# Fitting a minibinder to the strands of nitrogen regulatory protein P-II

How can a helical protein grip exposed strands where oily side chains lie among charges and backbone polar groups? It has to cover the nonpolar surface while compensating the polar groups it takes away from water. That is the problem posed by this site on nitrogen regulatory protein P-II from Methanobacteriales.

The target sequence: MKIHLQVFVETENLGKAVNALTDAGITGFYILEYRGISPQDWKGFTINEDPKSAIGLIKDYSTEAVLISSIVDEKKVDAIVELLREALKDERYTVLEVPIRRIIVNYAYQEKPEKKPKAWIIENEVPCFYCGEKAIQRIQIDRKTAKVWCTNCGAARYYLLKGEKPEG

The starting binder, 88 residues long: GKKIKIEDINPDELEKYSAKDLIKILRVFAKFAGKEDWADRIISLYEKGESDKKSLIVGVMELYILLQYEGKDDKKINKKLDEALANN

Computed backbone of the complex, before any changes:
């Protein structure tokens, strides 16, 4: 089952969070910048001011924060959360794990069509660099790029190979 | 004997090699990539009969990708490949 993993951190901790997620094998994510007031910080007082004063007061009590979102395999969630906990042990953060019934992805990351050089797709069971499990590692490779991904943990790695640049 | 250069590595070319020679290529690439323990696991699984030649090929390709991404010196790698394969 796929999980929409949502990580909420203060903006200053974005780097720590992304580094931990990367170490846990997450390769794709998006971010949303926001201002928020956590349940622990909101005292529930009444704001009776005119609109400008109300906005100003809310900004004074809120924190600049980032939501980091990624879709991960359920089996990896505990390991990912543990790495986040270690990286952010002295910081404020929140993690939501939202089950996804289905994901449909259009893989349109390829460059515009060019004359197709020889390309290969191969796979077999090999220990994964990230999860360590003996599982199918799938490789798609041509002269410019390579993608390697593990069918057990879902870790995907994209490489720009030397010799040709993306524009070539 | 057969001779291979890192510039020419691809899955079709690797299929032409024996498992013994693929293990030699894997060990050379692992040394340059700093992945000797990982390569030893792949070789062990093959030697125990728990995997096949294709797992050696996938292992070589993963290390090839790392070496090409890191920009390792092809000439030094090719010299070590020549030495390893010449000892057949």
């Amino acid at each position: 089952m796929k999980i929409h993993l949502q990580v909420f951190v203060e903006t200053e901790n974005l780097g720590k969070a992304v580094n931990a997620l990367t170490d846990a094998g997450i390769t794709g994510f998006y971010i949303l910048e926001y201002r928020g007031i956590s349940p622990q910080d909101w005292k529930g007082f009444t704001i009776n001011e005119d609109p400008k004063s109300a906005i100003g007061l809310i900004k004074d009590y809120s924190t600049e924060a980032v939501l980091i979102s990624s879709i991960v395999d359920e089996k990896k969630v505990d390991a990912i959360v543990e790495l986040l906990r270690e990286a952010l042990k002295d910081e404020r953060y929140t993690v939501l794990e939202v089950p996804i019934r289905r994901i449909i992805v259009n893989y349109a990351y390829q460059e515009k069509p060019e004359k197709k050089p020889k390309a290969w797709i191969i796979e077999n069971e090999v220990p994964c660099f990230y999860c360590g499990e003996k599982a199918i590692q799938r490789i798609q490779i041509d002269r410019k790029t390579a993608k390697v991904w593990c069918t057990n943990c879902g870790a995907a790695r994209y490489y720009l190979l030397k010799g040709e640049k993306p524009e070539g | 004997g057969k001779k291979i250069k890192i510039e020419d590595i691809n899955p079709d070319e690797l299929e032409k090699y024996s498992a013994k020679d693929l293990i030699k290529i894997l060990r050379v690439f692992a040394k340059f990539a700093g992945k000797e323990d990982w390569a030893d696991r792949i070789i062990s699984l093959y030697e125990k009969g728990e995997s096949d030649k294709k797992s050696l090929i996938v292992g070589v390709m993963e290390l090839y990708i790392l070496l090409q991404y890191e920009g390792k010196d092809d000439k030094k790698i090719n010299k070590k490949l020549d030495e390893a394969l010449a000892n057949n």

All structures and binding effects here are model predictions, and experiments might show something different. Each round makes replacements in the incumbent, the best design so far, and is judged against it.

## Round 1

What happens with Ile42Val/Gln68Arg, in helices 3 and 4? The pair is computed to be favorable and becomes the incumbent. The smaller Val42 keeps target Pro127 but lets go of Val126. Where Gln68 rested against target Lys162, Arg68 lies along Leu161 and forms a backbone-to-backbone hydrogen bond with Lys162. This may outweigh losses elsewhere, including binder Asp74's salt bridge to that lysine, though neither replacement is tested alone.

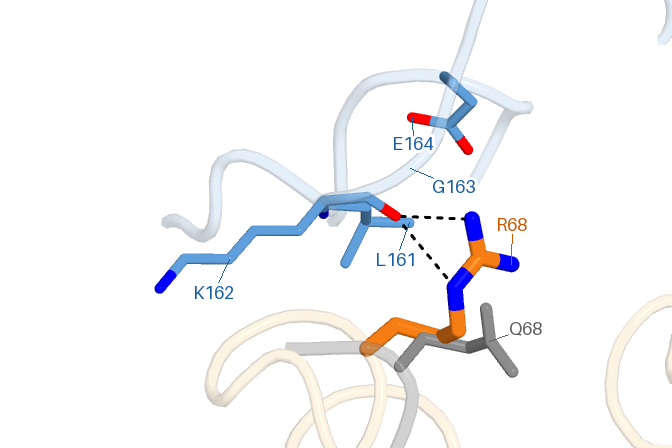
Gln68Arg beside target Leu161 and Lys162, with the old side chain gray, the new one orange and target residues blue. The close-ups each come from a single predicted structure, whose polar contacts are dashed; the text follows the consensus of the predictions, so the two can differ.

## Round 2

How does Arg41Lys/Ser55Ala/Val58Leu/Arg68Val fare on the same helices? It is computed to be unfavorable. Leu58 extends to target Gln137 and Ile139, but the other replacements give up hydrogen bonds to the target: position 41 to Gly132, 55 to Asn124 and Glu125, and 68 to Lys162. The added packing probably cannot repay them.

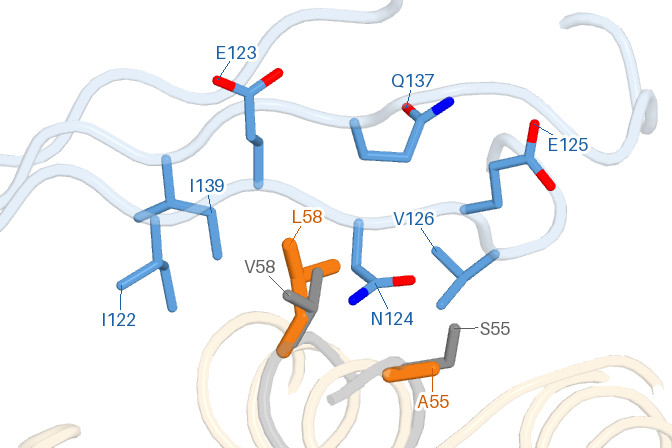
Val58Leu and Ser55Ala with target Ile122 through Val126, Gln137 and Ile139.

## Round 3

What about Pro11Leu alone, in helix 1? This replacement is computed to be unfavorable. Proline touches target Trp120 and Ile122, whereas leucine keeps only Ile122. Binder Asp12 also loses its hydrogen bond to target Trp120 and its salt bridge to Lys118, suggesting that the rigid ring positions its neighbor.

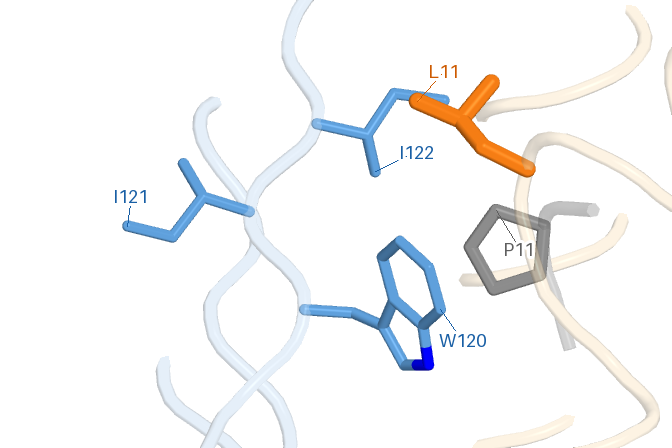
Pro11Leu beside target Trp120 and Ile122.

## Round 4

Does moving a side-chain branch matter, as in Leu66Ile on helix 4? The effect is computed to be roughly neutral, and the incumbent stays. Isoleucine retains target Phe129 and loses Tyr159, a contact that seems dispensable at this position.

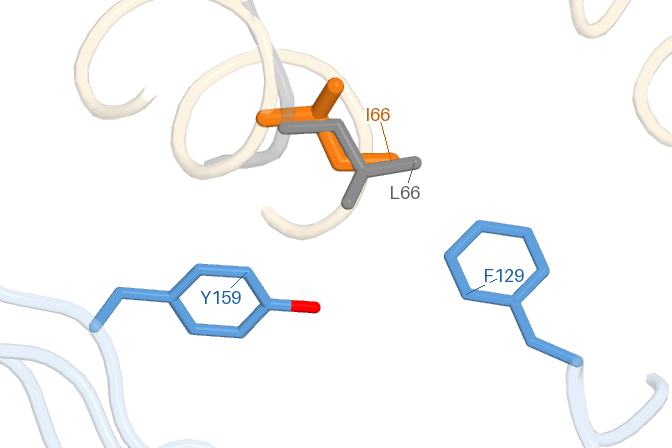
Leu66Ile with target Phe129 and Tyr159.

## Round 5

What follows from removing a charge in mid-helix 4 with Glu62Met? The change is computed to be favorable and is carried forward. Glutamate touches target Phe129 and forms a salt bridge with Arg157. Methionine gives up the bridge but meets target Val126, Phe129, Gln137 and Ile139, while binder Lys35 regains Phe129. A flexible, uncharged chain plausibly suits this largely oily patch, where a carboxylate would be costly to strip of water.

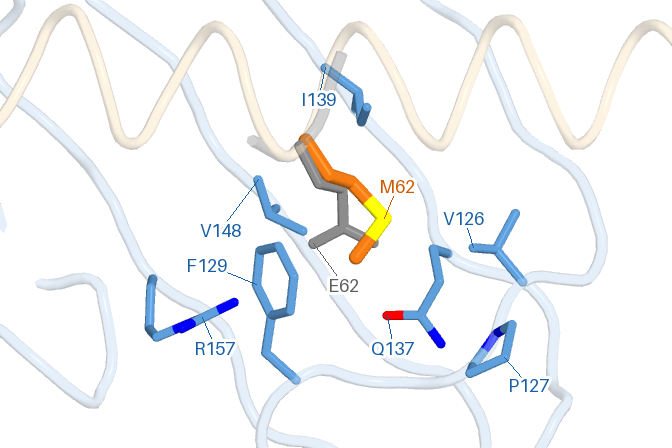
Glu62Met among target Val126, Phe129, Gln137, Ile139 and Arg157.

## Round 6

Where does Lys35Phe/Arg41Phe/Met62Leu/Leu66Ile lead? The combination is computed to be unfavorable. Phe35, in a loop, keeps target Phe129, and Phe41 settles against Pro127. Leu62 trades target Val126 for Val148, and Ile66 again loses Tyr159. Since Leu66Ile alone made little difference earlier, suspicion falls on the other replacements, without singling one out.

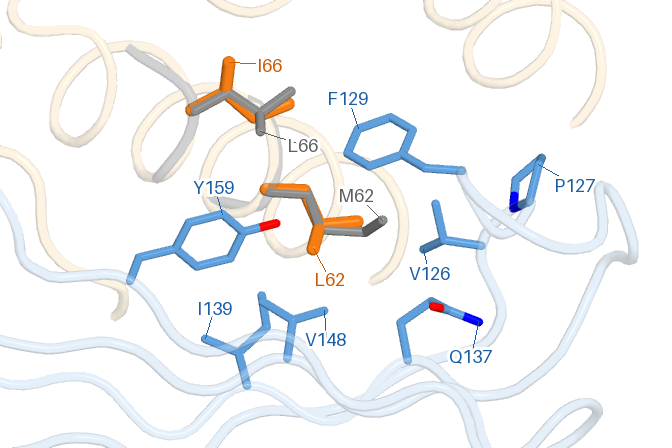
Met62Leu and Leu66Ile with target Val126, Phe129, Val148 and Tyr159.

## Round 7

What should we expect of Pro11Val/Lys54Glu/Leu63Ile/Glu70Gln? This set is computed to be strongly unfavorable. Val11 loses target Trp120, as does the hydrogen bond from binder Asp12, echoing round 3. On helix 4, Glu54 loses target Ile122, Ile63 keeps Phe129, and Gln70 has no lasting contact. A loosened hold around Trp120 and Ile122 may explain part of the cost.

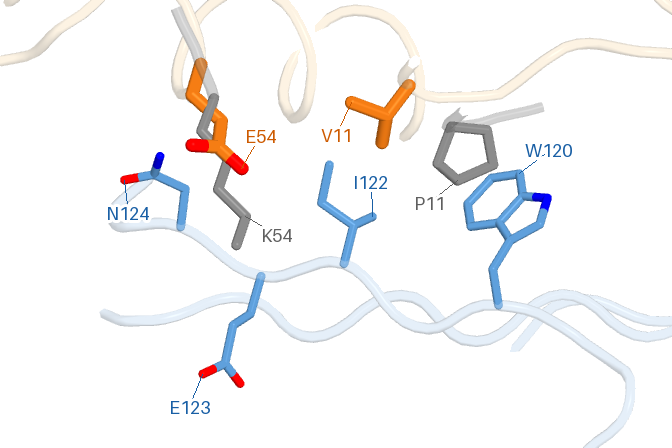
Lys54Glu and Pro11Val near target Trp120, Ile122 and Asn124.

## Round 8

How does a short amide serve in Arg68Asn? It is computed to be unfavorable. Asparagine still touches target Leu161 and hydrogen-bonds to the Lys162 backbone, but the bond joining the two backbones disappears. Glutamine and valine lack it too, so arginine may help by supporting that geometry.

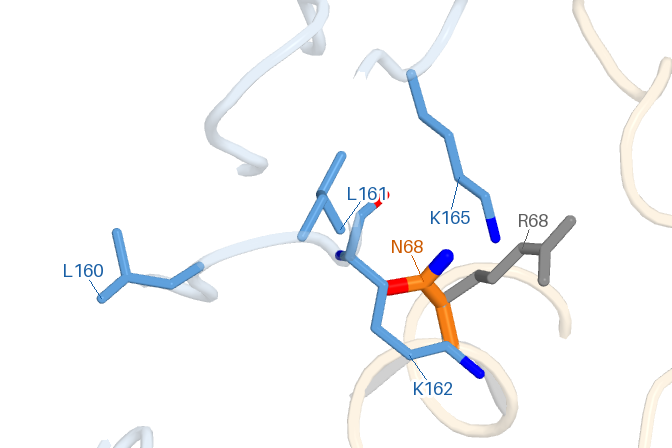
Arg68Asn near target Leu161 and Lys162, with the old binder laid onto the new pose.

## Round 9

What does the extra bulk of Val42Phe/Tyr69Trp do? The result is computed to be unfavorable. Phe42 adds target Val126 to its Pro127 contact, and Trp69, on helix 4, meets Tyr159 as tyrosine did. These contacts do not explain the decline.

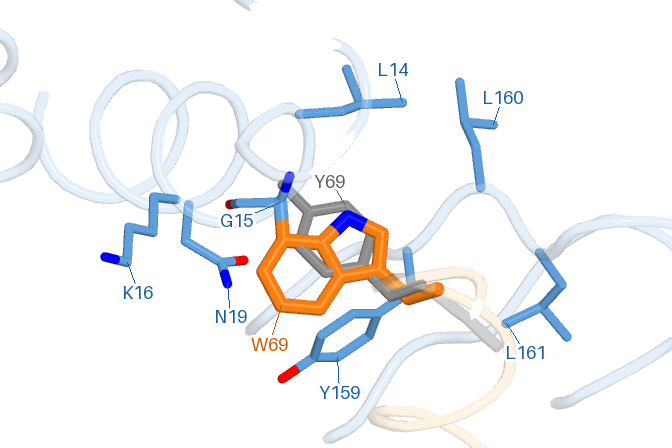
Tyr69Trp with target Asn19, Tyr159 and Leu161, the old binder overlaid on the new pose.

## Round 10

And Asp21Glu/Leu45Tyr/Asp52Asn/Tyr69Ser? Together they are computed to be favorable, and all enter the incumbent. Position 21, in helix 2, has no stable target contact before or after. Tyr45 in helix 3 keeps target Pro127 and Lys134, loop residue Asn52 keeps the hydrogen bond to Asn124, and Ser69 still touches Tyr159. With partners unchanged, the cause is uncertain: perhaps a ring covers the proline better, or a small residue fits more easily at 69.

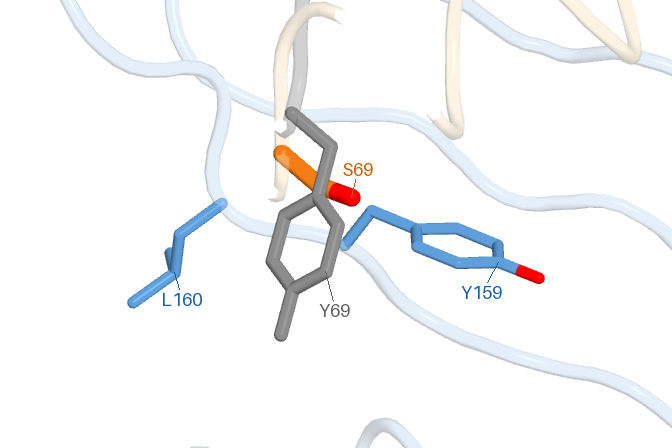
Tyr69Ser beside target Tyr159 and Leu160.

## Round 11

What if the aromatic rings are redistributed by Lys35Tyr/Trp38Met/Tyr45Gln/Ser69Trp? That is computed to be strongly unfavorable. Trp38, in helix 3, covers target Val126, Pro127 and Phe129 and hydrogen-bonds to the Pro127 backbone. Methionine, lacking both ring and side-chain donor, keeps only Phe129, and binder Met62 loses Val126 as well. The other replaced positions keep their partners, making Trp38Met the likeliest culprit, though an unproven one.

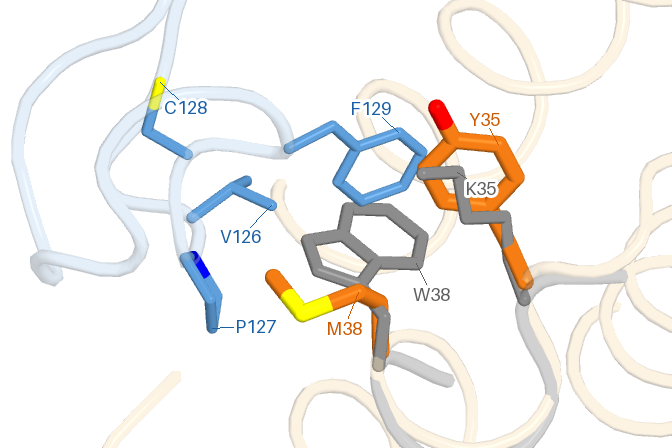
Trp38Met and Lys35Tyr with target Val126 through Phe129.

## Round 12

How is Ile65Tyr received on helix 4? By itself, it is computed to be strongly unfavorable. Tyrosine retains target Ile141, Ala146 and Tyr159 and adds Leu161. However, binder Val58, Tyr64 and Leu66 lose target Asn124, Ile141 and Tyr159, respectively. The ring seems too large to fit without unsettling the rest of the helix.

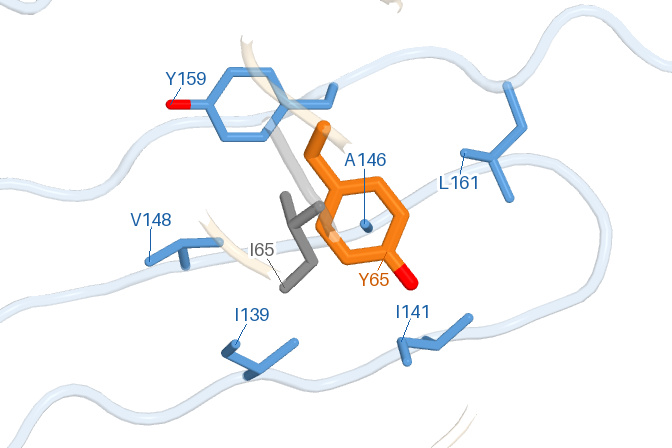
Ile65Tyr among target Ile141, Ala146, Tyr159 and Leu161.

## Round 13

What comes of restoring two starting residues with Tyr45Leu/Ser69Tyr? The reversal is computed to be unfavorable. Both positions keep their target partners, so contacts offer little explanation. Still, at least one of Tyr45 and Ser69 appears to contribute to the gain in round 10.

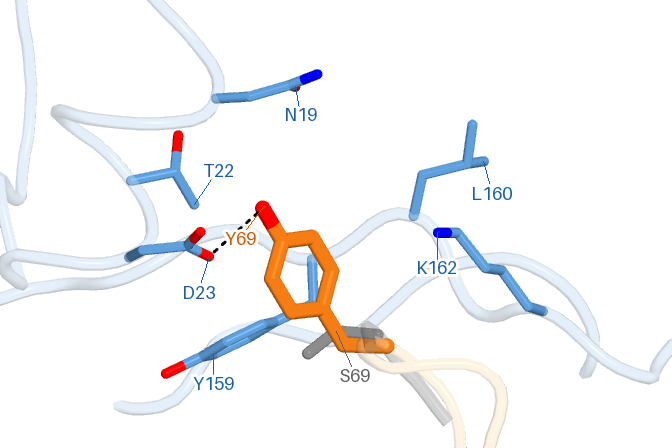
Ser69Tyr with target Tyr159, Leu160 and Lys162.

## Round 14

What is the effect of Asn10Thr/Arg41Trp/Ser55Phe/Ile65Leu? It is computed to be strongly unfavorable, and the binder cannot be placed reliably, so new contacts are unknown. In the incumbent, loop residue Asn10 touches target Trp120, Arg41 and Ser55 supply hydrogen bonds, and Ile65 provides nonpolar packing. Large rings at the polar positions could be disruptive, but blame cannot be assigned.

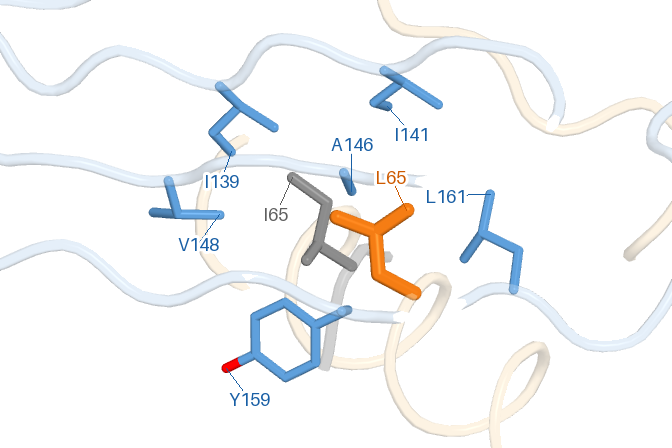
Ile65Leu with target Ile141, Ala146 and Tyr159.

## Round 15

Which way does Glu7Lys/Met62Gln go? The pair is computed to be unfavorable. Loop residue 7 gains a hydrogen bond from its backbone to target Lys165, but Gln62 loses Val126 and Val148. Glutamine is about as long as methionine, which suggests that nonpolar character matters here as well as reach.

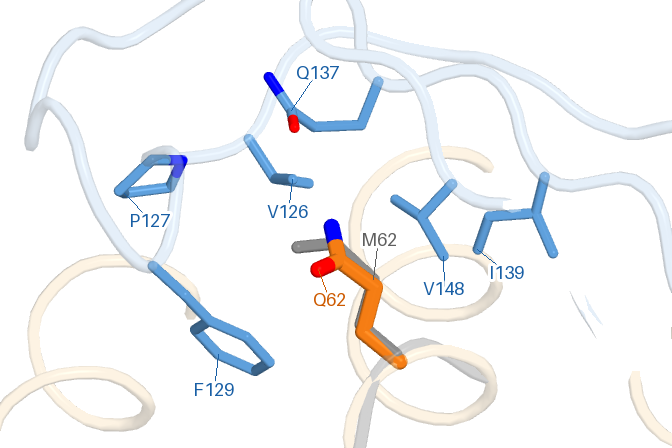
Met62Gln among target Val126, Phe129, Ile139 and Val148.

## Round 16

What happens in different company, with Glu7Leu/Asp8Pro/Val58Met/Met62Gln? This version is computed to be strongly unfavorable. Loop positions 7 and 8 make no persistent contact, and Met58 adds target Ile139. Gln62 holds only target Phe129 and Ile139, while binder Ser55 loses its hydrogen bond to Asn124. Bulk at 58 may compound the cost of polarity at 62.

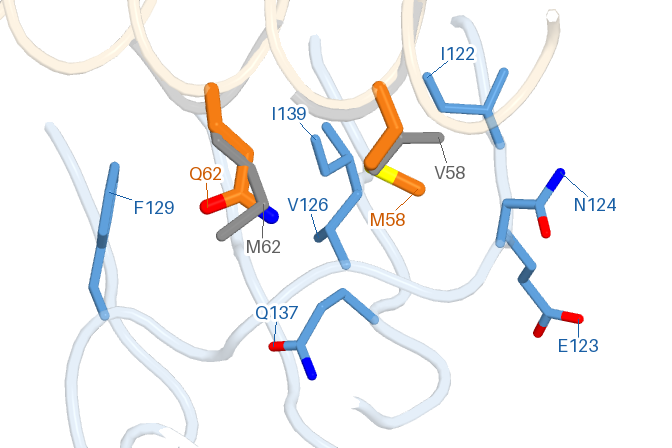
Val58Met and Met62Gln with target Asn124, Val126, Phe129 and Ile139.

## Round 17

How does Asn52Leu/Ile65Trp compare? It is computed to be strongly unfavorable, leaving the incumbent in place. Leucine cannot preserve the side-chain hydrogen bond to target Asn124, and binder Ser55 loses its bonds to Asn124 and Glu125. Trp65 exchanges target Ile141 for Leu161. Broken polar pairing and crowding at 65 may both contribute.

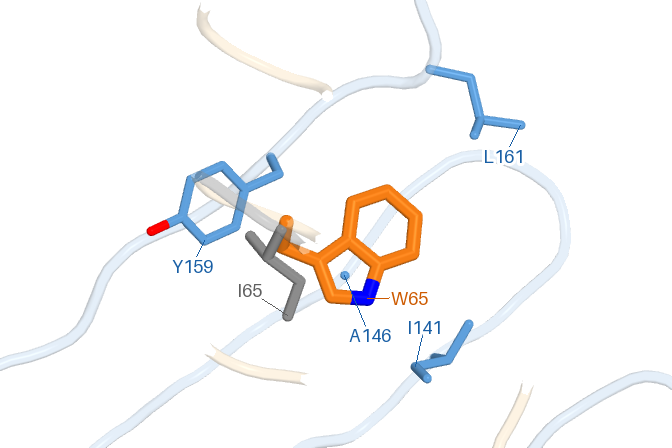
Ile65Trp near target Ile141, Ala146, Tyr159 and Leu161, with the old binder laid onto the new pose.

## The resulting design

The best design is the incumbent from round 10, carrying Asp21Glu/Ile42Val/Leu45Tyr/Asp52Asn/Glu62Met/Gln68Arg/Tyr69Ser. Relative to the start, this set is computed to be strongly favorable, and the interface is predicted with confidence.

Its sequence: GKKIKIEDINPDELEKYSAKELIKILRVFAKFAGKEDWADRVISYYEKGESNKKSLIVGVMMLYILLRSEGKDDKKINKKLDEALANN

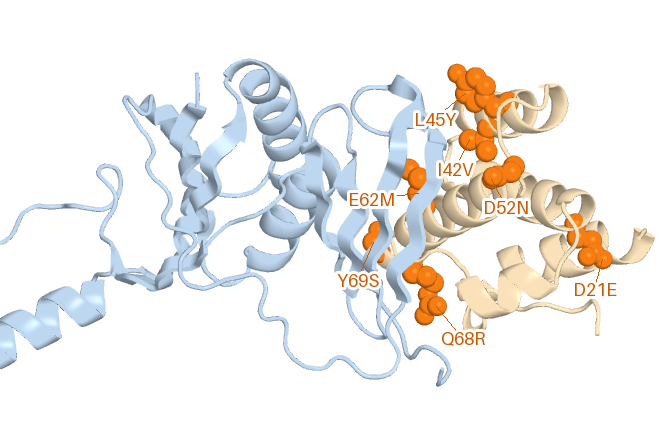
The final complex, with the target pale blue, the binder pale orange and side chains that differ from the start as orange spheres.

## What does this target want?

The predictions favor a closely fitted nonpolar core on binder helix 4: Val58 over target Ile122 and Val126, flexible Met62 reaching Val126, Phe129 and Ile139, and compact Ile65 against Ile141, Ala146 and Tyr159. Single replacements support the choices at 62 and 65, as well as binder Pro11 beside target Trp120 and binder Arg68 at the target's Lys162 backbone.

Evidence elsewhere comes from grouped replacements and is less certain. It favors binder Trp38 over target Pro127, hydrogen bonding from binder Arg41, Asn52 and Ser55, and the combination of aromatic Tyr45 with small Ser69.

In the binder, the predictions disfavor charged or amide side chains at 62, aromatic rings at 65, loss of the proline at 11, and trading hydrogen bonds for bulk. A larger side chain can touch more of this target and still weaken predicted binding when its neighbors lose their hold.